# An antibody Fv against a Sel1 repeat protein

The starting design is an antibody Fv, a paired heavy and light variable domain, set against a largely helical face of a bacterial Sel1 repeat family protein.

Target sequence: MSDHNEALKSALELERSGDWDAAHKIVQGIESPESYGIHAYLHRKEGDEANAQYWYRRAGNAMPTCSLETEWSELRARLASES

Starting design: VH: QVQLVQSGAEVKKPGASVKVSCKASGYSIDDYWVSWVRQAPGQGLEWMGVILSDVLTKYAQKLQGRVTMTTDTSTSTAYMELRSLRSDDTAVYYCARVYNLLLIVWGQGTTVTVSS VL: DIQMTQSPSSLSASVGDRVTITCRASEDIGYGLSWYQQKPGKAPKLLIYAADYLYTGVPSRFSGSGSGTDFTLTISSLQPEDFATYYCQQLYSGRTFGQGTKLEIK

Modelled complex:
């Protein structure tokens, strides 16, 4: 779990800097609820609601009603607390 | 079309090492994680580890310290090396491309036999 | 470590039978379960993902169900080509295969 932490932080930073494809590549192979949450966020951001719902379900999360910016911050905060 | 072609069968003695190659065609090895899975004769599937080039490599805990997974982007090839071989490492070794966590595209398998 | 236990370990059945195979996880894995079919000398083939999604090209006689810790693969009317070994795999946290269920012709 924690050994994926730096890769997932990188995925979030890549997405924020505009490299959605690089972020998506990282989350396709990490088997953790945190990865699934980020994967869901990426699809929500691109407007692919069906894929987003799929990955929220895999993460064990409800689809959020908050802004994408708020969701990003919450995802990032979860990774910081898992040291 | 996407394919993974693995190196040929190997026969090794205990204590030796083996390096299995997995060449990707139809895509770049850097674009997807590669998972390695092995299967001892008459046994089930055993996950060995996973790699995304220059990002992360993770190994099954049982194999930590004996396995190294690498990629070579210029040849679009993934490698799995298992050291300090024992007779219970006799198995068919598979590589598989990871797509949305799923193992859909598999190599044909490489038989490694460890015998004295 | 999430352990996956399949039942039964082997099963004999006739063409046309309805077959069920179960898989139990040692902890809640949500919907993070896949089913694979493997024939001798071949790499495994994906059948079902996310507990109940049928992979493209897989016959509709295959179905999956369950969530949490208990999962079922069902073949509604067994065909000659379905005699194989079936594996579940959890993908909620890490990867773990079940030990397999060998389905044999009666």
């Amino acid at each position: 779990m924690s050994d994926h932490n730096e890769a997932l932080k990188s995925a979030l930073e890549l997405e924020r800097s505009g490299d959605w494809d690089a972020a998506h590549k990282i989350v396709q192979g990490i088997e953790s609820p945190e990865s699934y949450g980020i994967h869901a966020y990426l699809h929500r951001k691109e407007g692919d609601e069906a894929n987003a719902q799929y990955w929220y379900r895999r993460a064990g999360n409800a689809m959020p009603t908050c802004s994408l910016e708020t969701e990003w911050s919450e995802l990032r905060a979860r990774l910081a607390s898992e040291s | 079309q996407v394919q993974l072609v693995q190196s040929g069968a190997e026969v090794k003695k205990p204590g030796a090492s083996v390096k299995v190659s997995c060449k990707a065609s139809g895509y770049s090895i850097d674009d997807y994680w590669v998972s390695w899975v092995r299967q001892a004769p008459g046994q089930g599937l055993e996950w060995m580890g996973v790699i995304l080039s220059d990002v992360l490599t993770k190994y099954a805990q049982k194999l930590q310290g004996r396995v190294t997974m690498t990629t070579d982007t210029s040849t679009s090839t993934a490698y799995m090396e298992l050291r300090s071989l024992r007779s219970d490492d006799t198995a068919v070794y598979y590589c598989a491309r990871v797509y949305n966590l799923l193992l859909i595209v598999w190599g044909q398998g490489t038989t490694v036999t460890v015998s004295s | 470590d999430i352990q996956m236990t399949q039942s039964p370990s082997s099963l004999s059945a006739s063409v046309g039978d309805r077959v069920t195979i179960t898989c139990r996880a040692s902890e809640d894995i949500g919907y993070g379960l896949s089913w694979y079919q493997q024939k001798p000398g071949k790499a495994p083939k994906l059948l079902i993902y996310a507990a109940d999604y049928l992979y493209t090209g897989v016959p509709s006689r295959f179905s999956g169900s369950g969530s949490g810790t208990d999962f079922t693969l069902t073949i509604s009317s067994l065909q000659p080509e379905d005699f194989a070994t079936y594996y579940c795999q959890q993908l909620y946290s890490g990867r773990t295969f079940g030990q397999g269920t060998k389905l044999e012709i009666k």

Residues are numbered sequentially along each chain, not by an antibody scheme. Those marked heavy or light belong to the binder. Every structure and every change in binding described here is a prediction, and none is a measurement.

The heavy chain covers the target from Lys25 to Ile30, with heavy Trp33 and Leu52 lying against Ile26. In CDR-H3, heavy Asn100 and Leu101 hydrogen-bond to target Gln28 and rest on Trp55. Light Tyr49, Ala50 and Tyr53 gather around target Tyr54, while CDR-L3 meets Glu31, Pro33, Tyr36 and Arg58. Each step alters the best design so far, called the parent, and is judged against it.

## Step 1: light Y49I

The light Y49I variant is predicted to bind the target worse. Light Tyr49, a framework residue, lies against target Tyr54, which isoleucine hardly reaches. Light Tyr53 also loses its hold on Tyr54, and contacts shift elsewhere. A short, branched side chain seems a poor substitute for a broad ring here, and the parent stays.

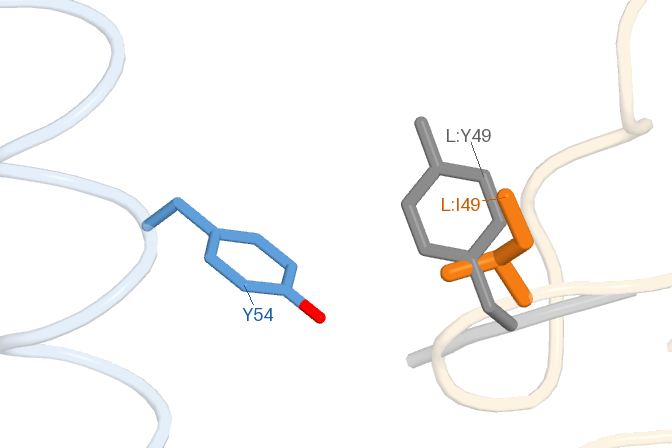
Light Y49I beside target Tyr54, with the old side chain gray, the new one orange and target residues blue. In every panel, a dashed line is a polar contact in that particular model; the discussion ignores those that don't recur across predictions.

## Step 2: heavy N100Y

Carrying heavy N100Y, the binder is expected to attach far less firmly. Heavy Asn100 makes a backbone hydrogen bond to target Gln28 and sits against Trp55. The tyrosine variant has no reliably modelled placement, so its contacts cannot be read. The ring may simply be too large for this site. Asparagine is kept.

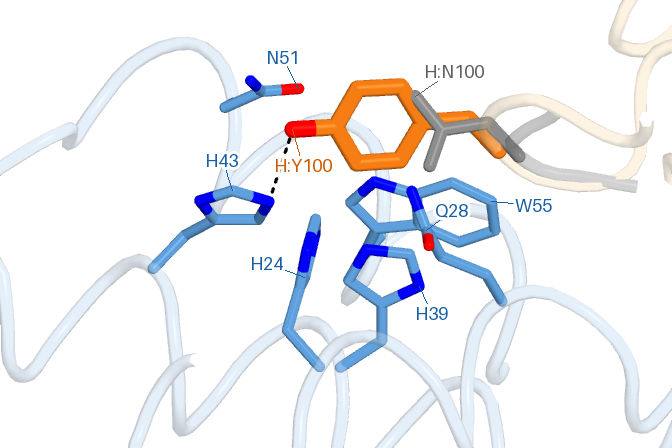
Heavy N100Y with target His24, Gln28, His39 and Trp55 among the residues around it.

## Step 3: heavy V98I

In the heavy V98I variant, the predicted bond with the target is about as strong as in the parent. Valine and isoleucine both only graze target Gln28 and Gly29, so the extra carbon appears to find nothing useful. The change is not adopted.

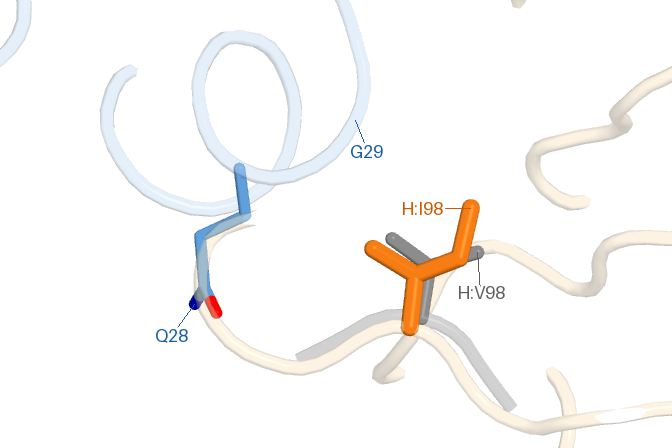
Heavy V98I near target Gln28 and Gly29.

## Step 4: heavy K58R

For heavy K58R, the computed effect on binding is favorable. In CDR-H2, heavy Lys58 makes only glancing contact with target Asp3 and His4. Arginine forms salt bridges with Asp3 and Glu31, and both hydrogen-bonds to His4 and lies against it. The charge is unchanged, so the gain probably comes from the broad guanidinium group, which can engage several partners at once. This variant becomes the parent.

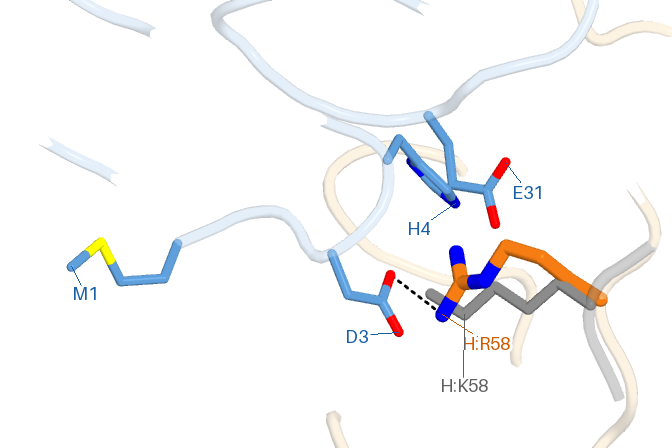
Heavy K58R with target Met1, Asp3, His4 and Glu31.

## Step 5: heavy L56Y and light S93R

The variant with heavy L56Y and light S93R is predicted to bind better. Heavy Leu56 rests on target His4 and Ala7, whereas tyrosine rests on Ala7 and Ile26. Light Ser93 only skims target Glu31 and Tyr36, whereas the longer arginine lies along Pro33 and forms a salt bridge with Glu34. Heavy Arg58 meanwhile loses its pairing with target Asp3. This step alone cannot divide the credit, and both changes are carried forward.

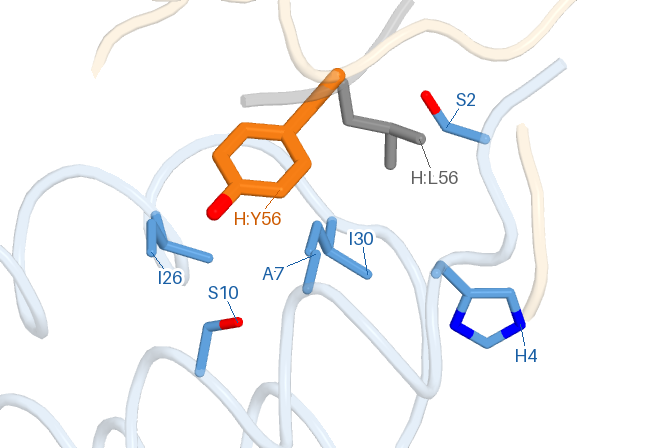
Heavy L56Y with nearby target residues, including His4, Ala7 and Ile26.

## Step 6: heavy D30S

With heavy D30S, the binder should attach about as firmly, by prediction. In this comparison both aspartate and serine barely reach target Lys25, so the negative charge seems to contribute little. The parent is unchanged.

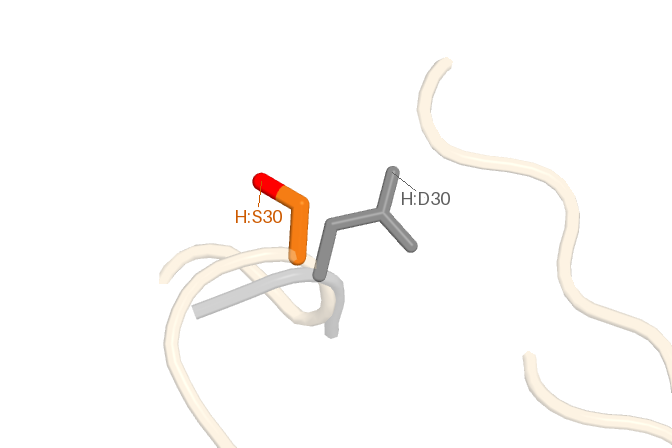
Heavy D30S, with no target residue close enough to be drawn.

## Step 7: heavy W33R and light Y49L

With heavy W33R and light Y49L together, the modelled bond is far weaker than in the parent. Heavy Trp33 hydrogen-bonds to the backbone of target Lys25 and Ile26 and covers Ile26, Gly29 and Ile30. Light Tyr49 lies against target Tyr54. The variant cannot be placed on the target with confidence. Putting a charged arginine on a largely nonpolar patch is a plausible cause, but the two changes are not separated here. Both are dropped.

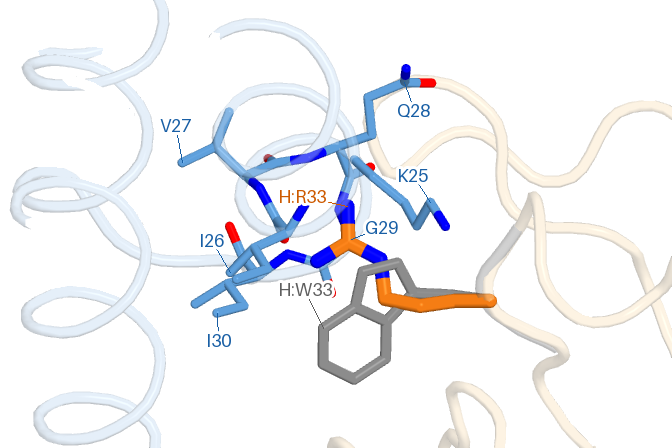
Heavy W33R, laid onto the parent's pose, with target residues Lys25 through Ile30.

## Step 8: light Y49L

For light Y49L alone, the predicted effect is unfavorable. Leucine, like isoleucine, makes little contact with target Tyr54, which suggests that nonpolar character cannot replace the ring's reach. Tyrosine stays. The loss is smaller than in step 7, so heavy W33R probably added to the damage there.

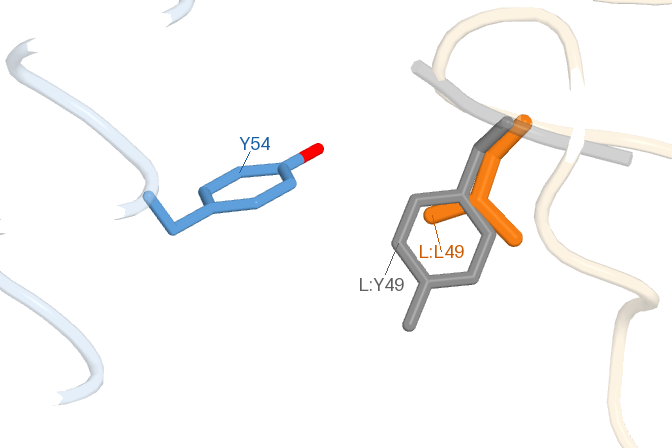
Light Y49L beside target Tyr54.

## Step 9: light R93Y

The light R93Y variant is computed to bind worse. Tyrosine settles on target Ser32, giving up arginine's contact with Pro33 and its salt bridge with Glu34. Light Tyr92 also loses its backbone hydrogen bond to target Tyr36. Size alone seems insufficient at this position, where the positive charge probably matters. Arginine is retained.

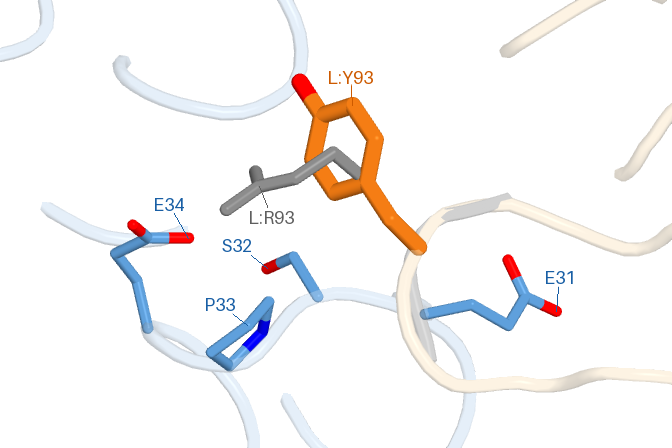
Light R93Y with target Glu31, Ser32, Pro33 and Glu34.

## Step 10: heavy Y56L

Carrying heavy Y56L, the binder is expected to attach with about equal firmness. The restored leucine trades target Ala7 and Ile26 for Asp3 and His4. Heavy Val55 takes up contact with Ile26, and light Ala50 gains a backbone hydrogen bond to target Arg57. Since undoing this half of step 5 makes little difference, light S93R probably supplied most of that gain. The parent keeps tyrosine.

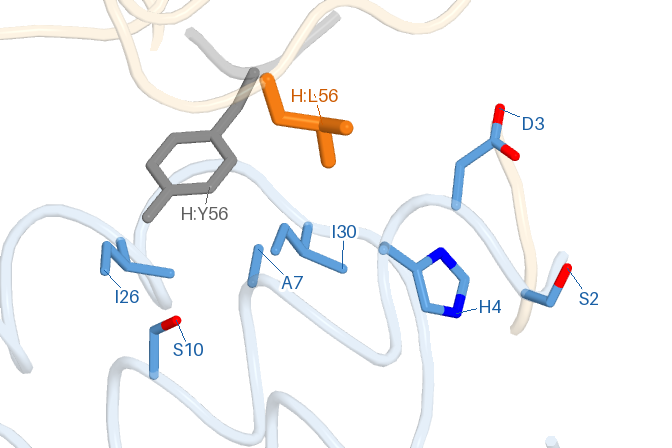
Heavy Y56L with nearby target residues, including Asp3, His4, Ala7 and Ile26.

## Step 11: heavy D31Y

In the heavy D31Y variant, the predicted bond is about as strong as before. Aspartate and tyrosine alike only brush target Lys25. A larger side chain at this edge of CDR-H1 brings no new contact, and the change is set aside.

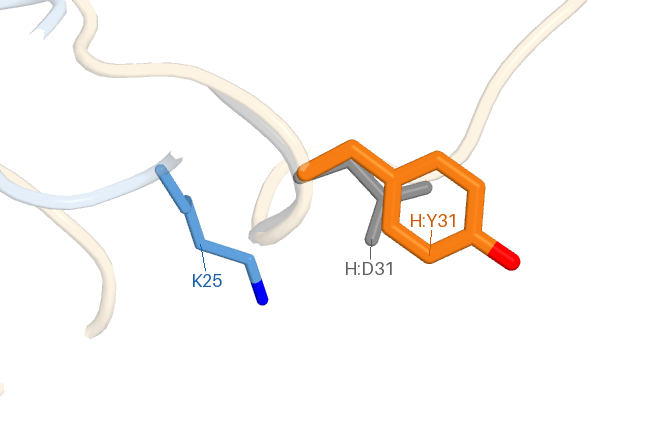
Heavy D31Y near target Lys25.

## Step 12: heavy Y32F and light Y31I

For heavy Y32F with light Y31I, the computed effect is neutral. Heavy Tyr32 grazes target Gln28, and phenylalanine has no consistent contact. Light Tyr31 lies against target Arg57, and isoleucine reaches Arg58 as well. Heavy Asn100 gains a hydrogen bond to Gln28, while heavy Trp33, Tyr56 and Arg58 each lose some contact. Gains and losses may cancel, and neither change is kept.

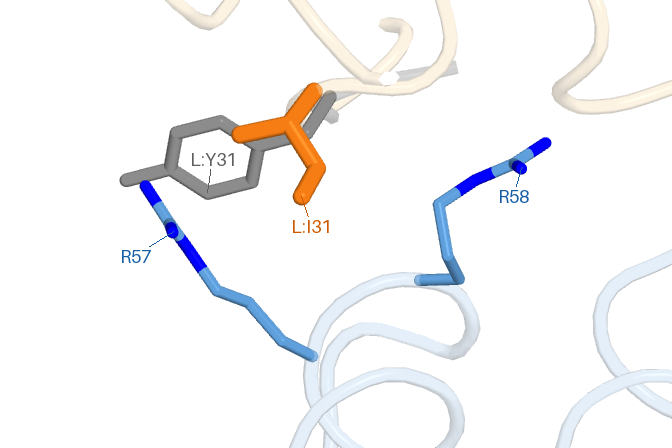
Light Y31I with target Arg57 and Arg58.

## Step 13: light G94K

The light G94K variant is predicted to bind worse. Glycine and lysine make the same backbone-to-backbone hydrogen bond with target Glu31, and lysine gains no salt bridge. The contacts do not explain the loss. One possibility is that CDR-L3 needs a backbone shape that glycine adopts more easily. Glycine stays.

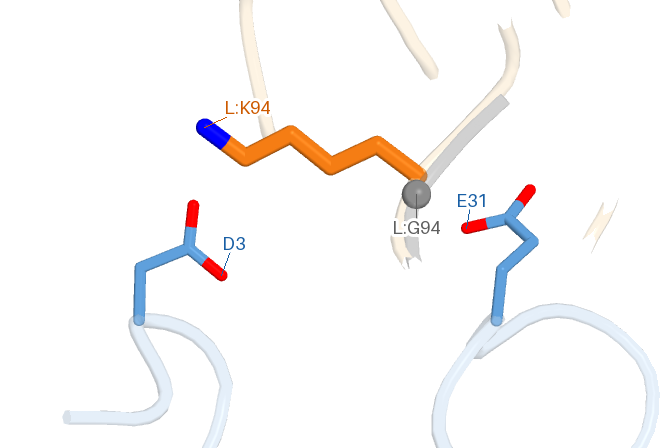
Light G94K with target Asp3 and Glu31.

## Step 14: light L91D

Carrying light L91D, the binder is expected to attach more firmly. Light Leu91 hydrogen-bonds through its backbone to target Tyr36 and Arg58. Aspartate preserves those bonds and adds a salt bridge with Arg58. That charge pairing apparently outweighs the loss of the backbone hydrogen bond from light Tyr92 to target Tyr36. This variant becomes the parent.

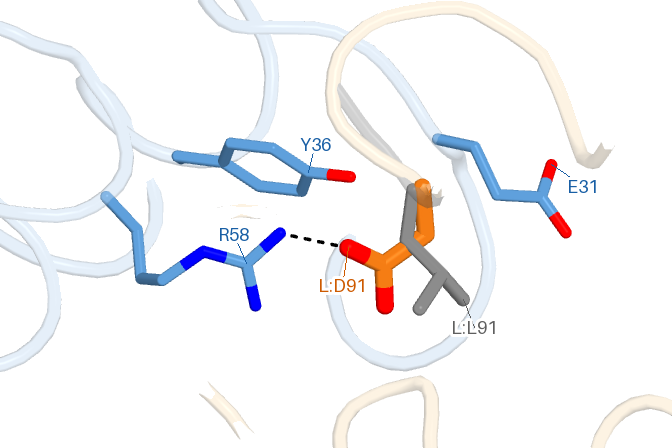
Light L91D with target Glu31, Tyr36 and Arg58.

## Step 15: light Y31N

In the light Y31N variant, the modelled bond is about as strong as in the parent. Asparagine lies against target Arg57 as tyrosine does, and heavy Leu101 picks up contact with target Gln28. Together with step 12, this suggests that the position does not need a ring. The parent is unchanged.

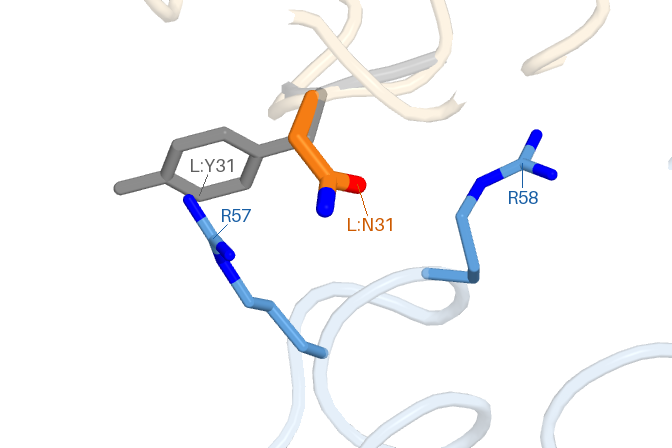
Light Y31N with target Arg57 and Arg58.

## Step 16: heavy L101W

For heavy L101W, the predicted effect is strongly unfavorable. Heavy Leu101 nestles among target Gly29, Glu31, Tyr36 and Trp55. Tryptophan keeps the backbone hydrogen bond with Gln28 and the contact with Trp55, but leaves the others and leans on target Arg58. Heavy Arg58 loses its salt bridge with Glu31, and heavy Asn100 comes away from Trp55. The large ring seems to overfill the site and disturb its neighbors, so leucine is kept.

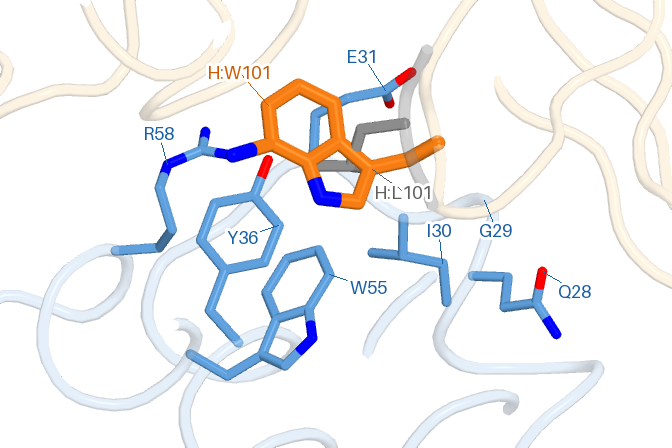
Heavy L101W among target residues including Gln28, Gly29, Glu31, Tyr36, Trp55 and Arg58.

## Step 17: heavy D30Y

The heavy D30Y variant is predicted to bind about as well. Here both residues hydrogen-bond to target Lys25 through the backbone, which helps explain why aspartate, serine and tyrosine fare alike. The change is not adopted.

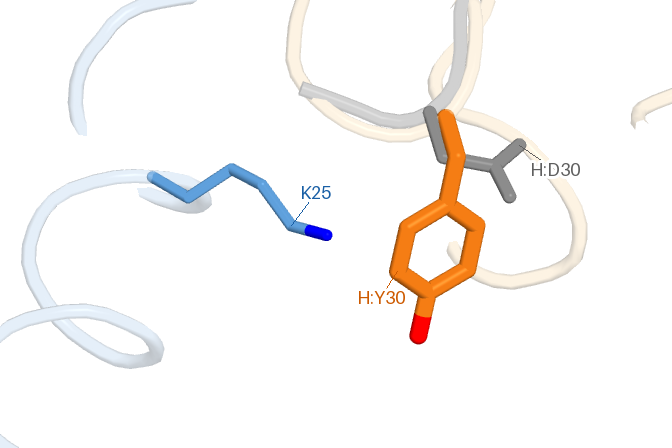
Heavy D30Y near target Lys25.

## The final design

The best design overall is the one from step 14, carrying heavy L56Y and K58R with light L91D and S93R. It is predicted to bind far better than the start, and its interface is modelled with confidence.

Final design: VH: QVQLVQSGAEVKKPGASVKVSCKASGYSIDDYWVSWVRQAPGQGLEWMGVILSDVYTRYAQKLQGRVTMTTDTSTSTAYMELRSLRSDDTAVYYCARVYNLLLIVWGQGTTVTVSS VL: DIQMTQSPSSLSASVGDRVTITCRASEDIGYGLSWYQQKPGKAPKLLIYAADYLYTGVPSRFSGSGSGTDFTLTISSLQPEDFATYYCQQDYRGRTFGQGTKLEIK

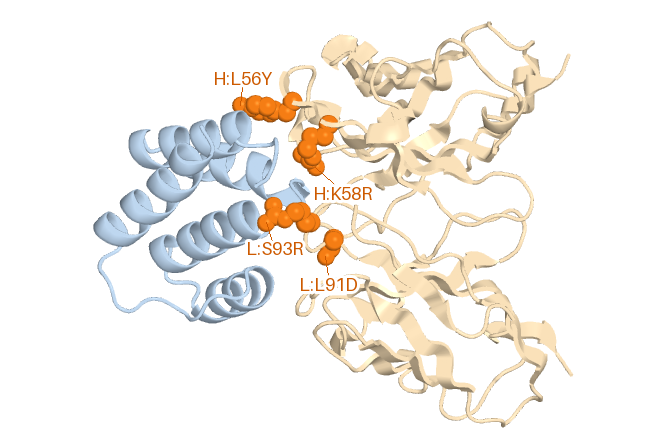
The whole final complex, with the target pale blue, the binder pale orange and side chains that differ from the start as orange spheres.

## What this target wants from a binder

The predictions favor a close-fitting core. Heavy Trp33 covers target Ile26, Gly29 and Ile30, while the moderately sized heavy Asn100 and Leu101 fit against Gln28 and Trp55. Beside target Tyr54, light position 49 does best with its aromatic ring.

Around that core, they favor charges with a partner in reach: arginine at heavy 58 for target Glu31, arginine at light 93 for Glu34, and aspartate at light 91 for Arg58. Light Arg95 and Asp52 also pair with target Glu31 and Arg57 respectively, though neither is varied here. Heavy 30, 31, 56 and 98 and light 31 tolerate the substitutions tried, with no clear gain.

The predictions argue against bulky rings at heavy 100 and 101, aliphatic replacements at light 49, tyrosine at light 93 and, less directly, arginine at heavy 33. Light 94 is best left as glycine, since lysine there lowers predicted binding even with acidic target residues nearby.